# Mutations in a minibinder designed against a polyketide cyclase

The target was a polyketide cyclase from Pseudomonas aeruginosa.

Target sequence: MNDLAVEIRVQAPDGVIWALWSDLPASPRWDTDVRQCSLYGPFEAGSEGLCILRNGLRMPLRLEEVVYRQSYRNSARLLWIHLSFSHHLYRVAPGVTHVVHAVRVTGRFSILYRWLLVGVLRTAMGKALRNLRNLAEQPAGETVPTPPSPR

Starting binder sequence: MLSFKEIFEIVEKDPELADEAEKTLFDLAKKVIEENGLTPGEFFLVLLWLAKKFGVDLGFEFEDDEYFDEQAENLFKRIPELRRIVRESR

In silico complex, binder last:
Amino acid sequence: MNDLAVEIRVQAPDGVIWALWSDLPASPRWDTDVRQCSLYGPFEAGSEGLCILRNGLRMPLRLEEVVYRQSYRNSARLLWIHLSFSHHLYRVAPGVTHVVHAVRVTGRFSILYRWLLVGVLRTAMGKALRNLRNLAEQPAGETVPTPPSPR
Amino acid sequence: MLSFKEIFEIVEKDPELADEAEKTLFDLAKKVIEENGLTPGEFFLVLLWLAKKFGVDLGFEFEDDEYFDEQAENLFKRIPELRRIVRESR
Repeated sequence: MNDLAVEIRVQAPDGVIWALWSDLPASPRWDTDVRQCSLYGPFEAGSEGLCILRNGLRMPLRLEEVVYRQSYRNSARLLWIHLSFSHHLYRVAPGVTHVVHAVRVTGRFSILYRWLLVGVLRTAMGKALRNLRNLAEQPAGETVPTPPSPR
Repeated sequence: MLSFKEIFEIVEKDPELADEAEKTLFDLAKKVIEENGLTPGEFFLVLLWLAKKFGVDLGFEFEDDEYFDEQAENLFKRIPELRRIVRESR
């Protein structure tokens, strides 16, 4: 059960959204809380990376699960707690995708950390999803990144 | 009443008392946030700084530790209740 989930409906195919998500180095285009993000390997389970947030926090990441054009989950550790960020795409109709971004907090003091962090995370995650939608829905005449092939 | 040092030590060494330490820290966090008009994020920043000062492994880094320390210490100085509790924990 997730401690927090934000959801949005996007007028774009799931492949467009997947391309934006899986291109982690380009994530500052839509996630304005990210200064820089790197993945040291392919976008596959087991790959590790690092996101540097604009507040200066260095967030190591590890891709735990990746299902091409459907979902991925990454994890991080933060002072006694484990954060699991899940990302899901659901095709609603042709050219319409339901996007879910969720987090689960586990570990000691998780009740305290949920209380401290949920409001901040809800705001940041909601903003990021709205920016993602705006980018994915850009009008004709702008190039949309091609989704990376799993390989 | 458990001090900050005792709370951090319990978490590191005595999982059987971790629930009590969590409740103590939660009650303190709620009181401090409400009485000083802090955001939960501001309190969390101070908590991380205190954990660092007591030698607790944070599990992560900041890109600029001096900037982090400065920001957190400035917040800490504005919270008389925490300053008193830290003095009494020594």

All structures and all effects on binding described here were computed rather than measured.

Trial 1. E22V+F60I+F62S ranked worse than the starting design, which remained the baseline. Binder E22, in helix 2, had rested against target F109, while in the binder's loop F60 had covered target L57 and L78, and F62 target L57. The variant could not be placed reliably, so its contacts were unknown. Removing both rings may have left these nonpolar leucines poorly covered.

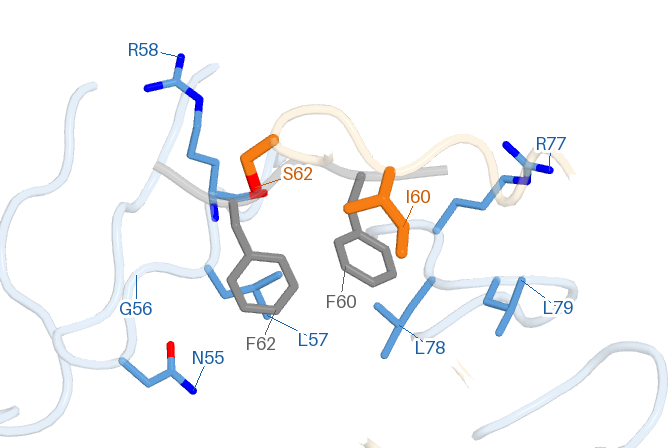
F60I+F62S laid onto the baseline pose near target L57, R58, L78 and L79, with old side chains gray, new ones orange and target residues blue. In every panel, a dashed line is a polar contact in that particular model; some don't hold up in repeat predictions, and the text doesn't count them.

Trial 2. L25F+L47G+F62S reduced predicted binding. In the baseline, binder L25 (helix 2) met target L112, binder L47 (helix 3) met target Y113, and binder F62 met target L57. No dependable pose emerged. Glycine removes a packing side chain and tends to destabilize helices, but its effect could not be separated from the others.

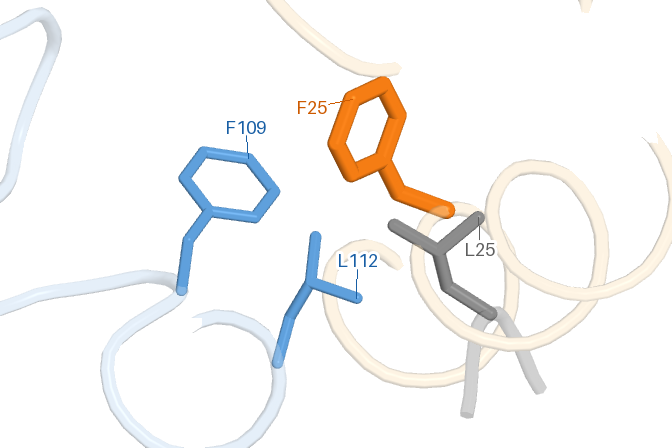
L25F beside target F109 and L112.

Trial 3. D19E+P40K+L47F left predicted binding essentially unchanged and was not kept. Binder F47 reached target L79 and L112 as well as Y113. Binder K40 preserved proline's contact with target L116, and also lay against target W115 and hydrogen-bonded to its backbone. Position 19 made no stable contact in either form. Extra contacts alone thus did not guarantee a predicted gain.

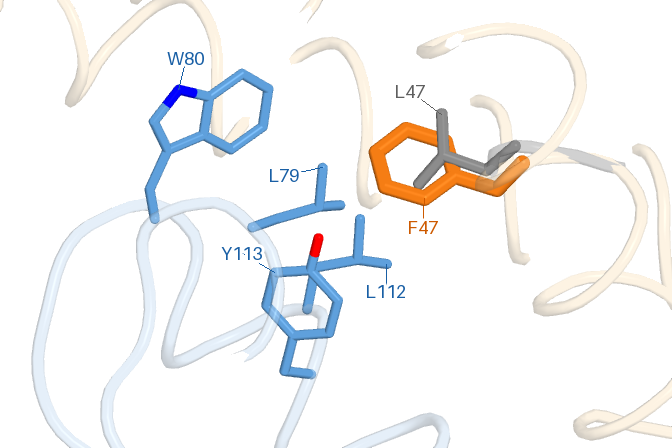
L47F among target L79, W80, L112 and Y113.

Trial 4. G41E+F54Y+V56Y gave a large predicted gain and became the baseline. Binder Y56, in the loop, lay against target W80 as valine had. In helix 3, E41 only grazed target N55 and L117, as glycine had grazed L116, and position 54 still had no steady partner. Binder L58 gained packing with target L79, and binder E63 moved its salt bridge from target R58 to R35. A tyrosine ring may suit the broad face of tryptophan better than valine does, but the contacts did not explain the size of the gain.

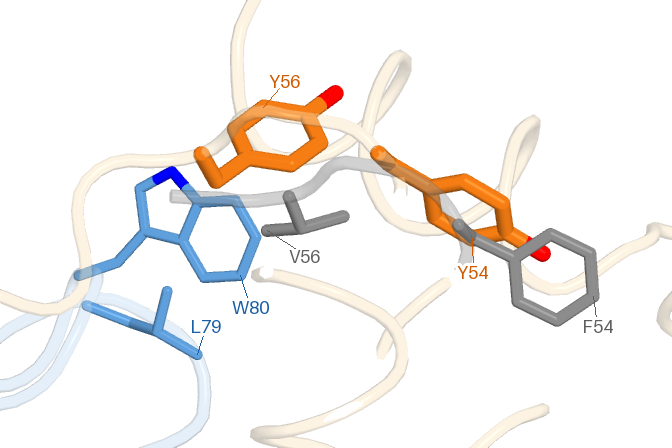
V56Y+F54Y shown with target L79 and W80.

Trial 5. With V11R+P15I+E41S, predicted affinity decreased sharply. Binder V11, in helix 1, had nestled among target W80, R108 and F109, whereas binder P15 and E41 had made only glancing contacts. The variant's placement was uncertain. A long, positive side chain at position 11 could have crowded the aromatic rings and repelled target R108.

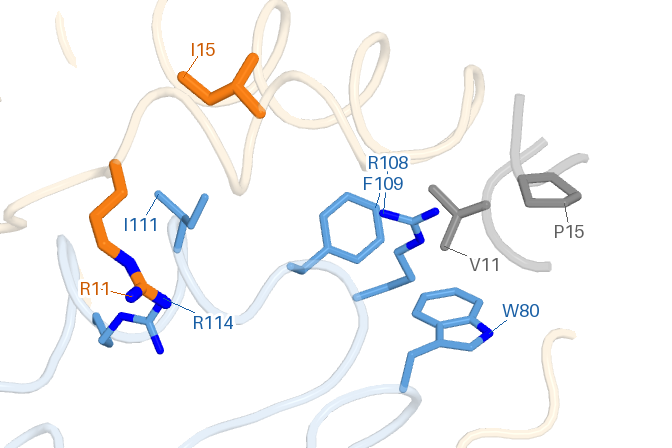
V11R+P15I laid onto the baseline pose near target W80, R108 and F109.

Trial 6. V11A+E22Y+E41I ranked far worse and yielded no trustworthy pose. Binder E22 had lain against target R108 and F109, forming a salt bridge with the arginine and a hydrogen bond to the phenylalanine's backbone. Tyrosine cannot supply that charge, and alanine would fill less of the space beside target W80. Either could have contributed, as could the change at position 41.

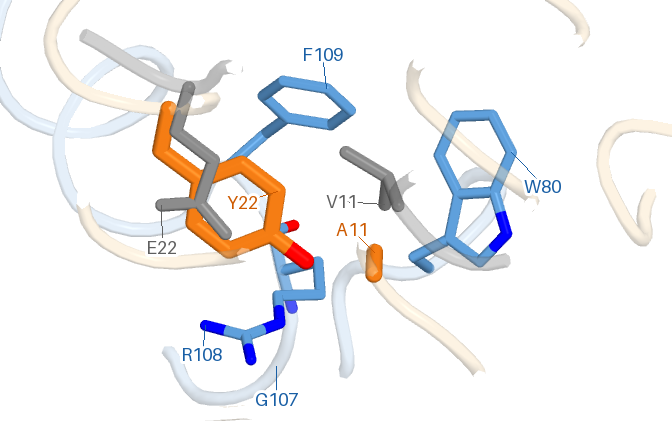
E22Y+V11A laid onto the baseline pose near target W80, R108 and F109.

Trial 7. V11F+F26I+F62T was less likely to bind, by the model, and the pose shifted. Binder F11 still met target W80 and F109, but position 26 exchanged target W115 for I111, and binder T62 lost phenylalanine's hold on target L57. The salt bridges from binder D19 and E22 to target R108 also disappeared. The bulkier residue at position 11 may have displaced the neighboring helix.

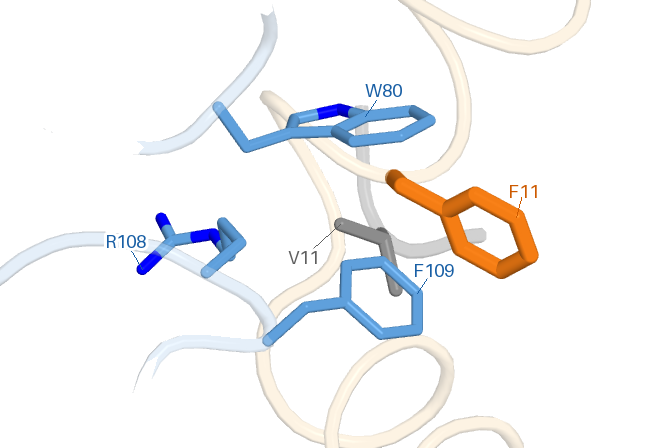
V11F beside target W80, R108 and F109.

Trial 8. A18D+E63Y produced a large predicted loss. Binder A18 had sat against target R108; aspartate made no stable contact, and binder D19 and E22 lost their salt bridges to that arginine. Another acid here may have disturbed an already acidic patch. In the loop, binder Y63 replaced the salt bridge to target R35 with a hydrogen bond and lost the backbone pairing with target G56.

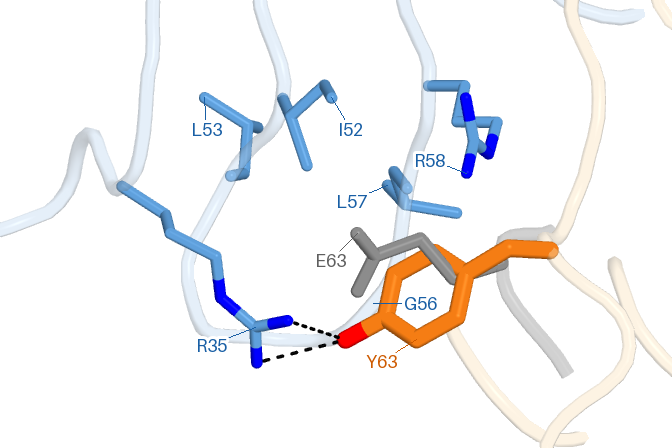
E63Y near target R35, I52, G56 and R58.

Trial 9. D14N+F26M+L47F improved predicted binding and was carried forward. Binder M26 retained target L112 and W115 and added I111, perhaps because flexible methionine follows the helix surface better than a rigid ring. Binder F47 engaged target L79, F109 and L112, where leucine had only brushed L112. Position 14 had no lasting contact before or after. L47F had also been part of neutral trial 3, so the gain could not be assigned to it alone.

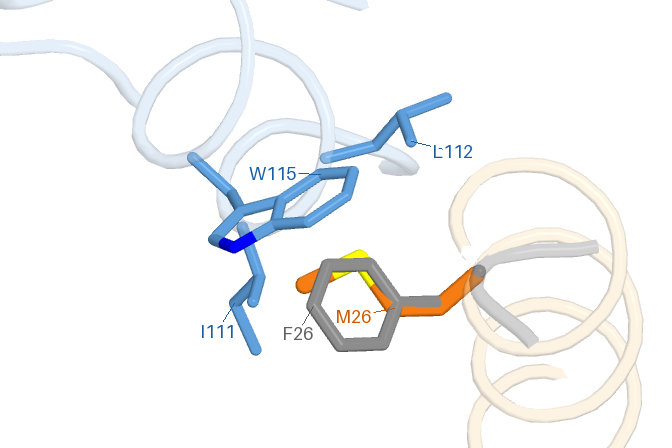
F26M beside target I111, L112 and W115.

Trial 10. Predicted affinity decreased with D19A+M26I+E41D. Alanine removed the salt bridge from binder position 19 to target R108, and binder E22 lost its own as well. Binder I26 kept target I111 and L112 but missed W115, as in trial 7. Binder E41, which in this baseline lay against target L117 and V120, gave way to an aspartate that scarcely reached L117. Shorter reach was a plausible common cause.

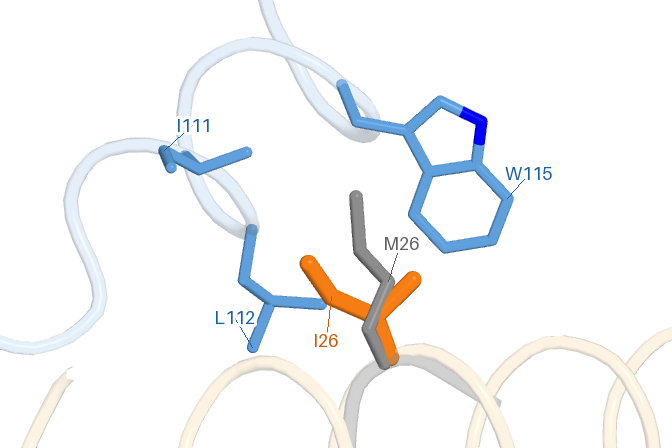
M26I beside target I111, L112 and W115.

Trial 11. M26F+Y56V+L58E greatly reduced predicted binding. Binder E58 formed a salt bridge with target R77 and touched W80, but gave up leucine's backbone hydrogen bond and packing with target L79. Binder F26 lost target I111, while binder V56 contacted target L79 and W80. The new charge pair apparently could not offset the lost backbone pairing and the two reversions.

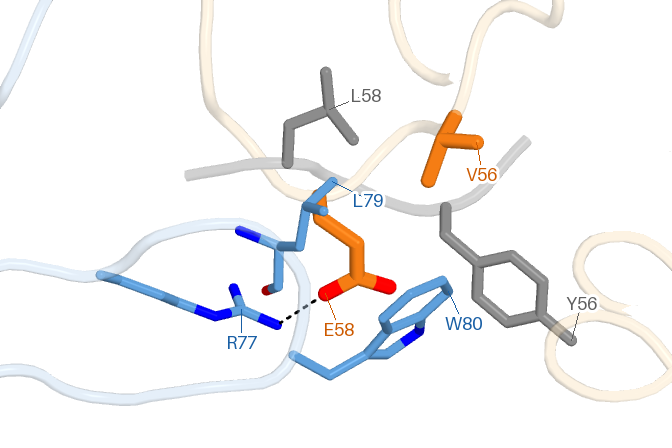
L58E+Y56V near target R77, L79 and W80.

Trial 12. L28I+L58V ranked better and became the baseline. Binder V58 preserved the backbone hydrogen bond with target L79 but no longer packed against it. Binder Y56 now met target L79, binder L48 moved from target L79 to L78, and binder E12 gained packing with target W80. Valine favors extended backbones and may have steadied the loop. Position 28 made no steady target contact, though an effect within the binder remained possible.

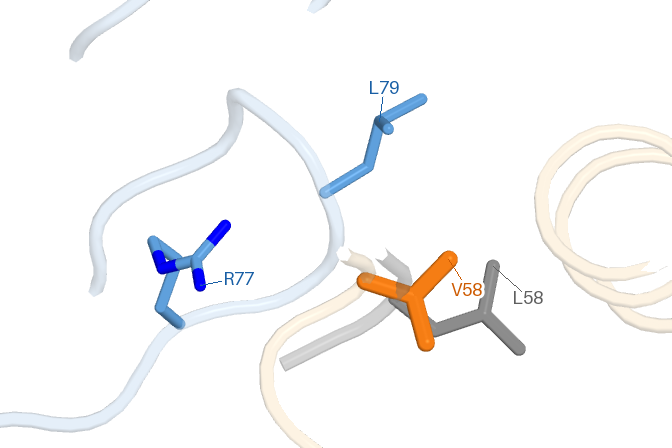
L58V beside target R77 and L79.

Trial 13. I7Q+L25F+V58R was far less likely to bind, by the model. Binder I7 and L25 had both touched target F109; Q7 had no stable partner, and F25 kept only target L112. Binder R58 lost the backbone hydrogen bond to target L79. Together with trial 11, this suggested that long, charged side chains of either sign fit position 58 poorly.

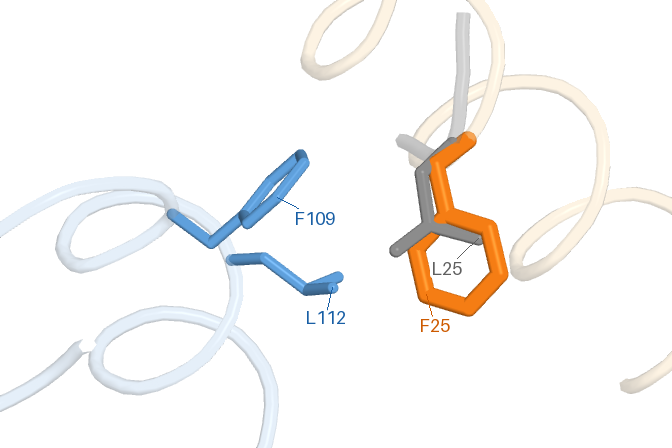
L25F shown with target F109 and L112.

Trial 14. M26F+E61D caused a steep decrease in predicted affinity. Binder F26 again held target L112 and W115 without I111. Binder D61 kept the backbone pairing with target R58 but traded packing against it for a salt bridge. Elsewhere, binder E12 lost target W80 and binder Y56 lost target L79. The result was consistent with a preference for methionine at position 26, although neither mutation was tested alone.

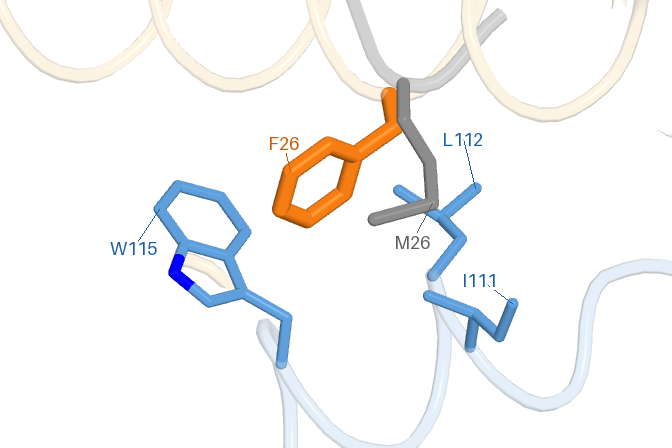
M26F beside target I111, L112 and W115.

Trial 15. Y56E+D57G+E63V ranked far worse. Binder E56 lost tyrosine's contacts with target L79 and W80, and binder G57 lost aspartate's salt bridge and backbone hydrogen bond to target R77. Binder V63 still paired with the backbone of target G56 but could not form the salt bridge to R35. The loop probably suffered from losing both nonpolar cover and charge pairing.

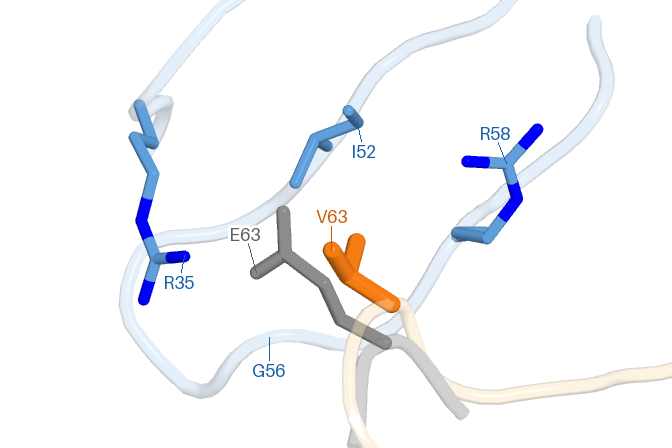
E63V near target R35, I52, G56 and R58.

The best design came from trial 12. It carried D14N+F26M+L28I+G41E+L47F+F54Y+V56Y+L58V, ranked far better than the start, and had a confidently predicted interface.

Final binder sequence: MLSFKEIFEIVEKNPELADEAEKTLMDIAKKVIEENGLTPEEFFLVFLWLAKKYGYDVGFEFEDDEYFDEQAENLFKRIPELRRIVRESR

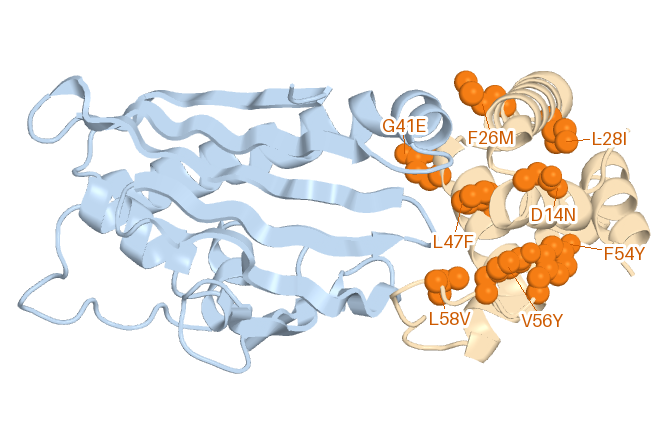
The final complex, with the target pale blue, the binder pale orange and side chains that differ from the start as orange spheres.

The predictions favored a binder whose helices covered the target's nonpolar surface, formed by L78 to I81 and the stretch from F109 to L117. Binder I7, F8, V11 and L25 gathered around target F109, while binder F44 and F47 bridged the two target segments. Methionine was favored at binder position 26, where it alone of the residues tried reached target I111, L112 and W115 together. Near target R108, the preferred binder had a small A18 and acidic D19 and E22.

In the binder's loop, the predictions favored aromatic Y56 against target W80, nonpolar V58 paired with the backbone of target L79, and F60 and F62 over target L57. Binder E61 and E63 added backbone pairing with target R58 and G56, and binder D57 and E63 matched the charges of target R77 and R35.

Changes to avoid, by the model, included replacing binder V11, placing charge at positions 18, 56 or 58, shrinking F62 to a small polar residue, and removing the acids that faced target arginines. Because every trial combined mutations, each of these preferences remained an inference.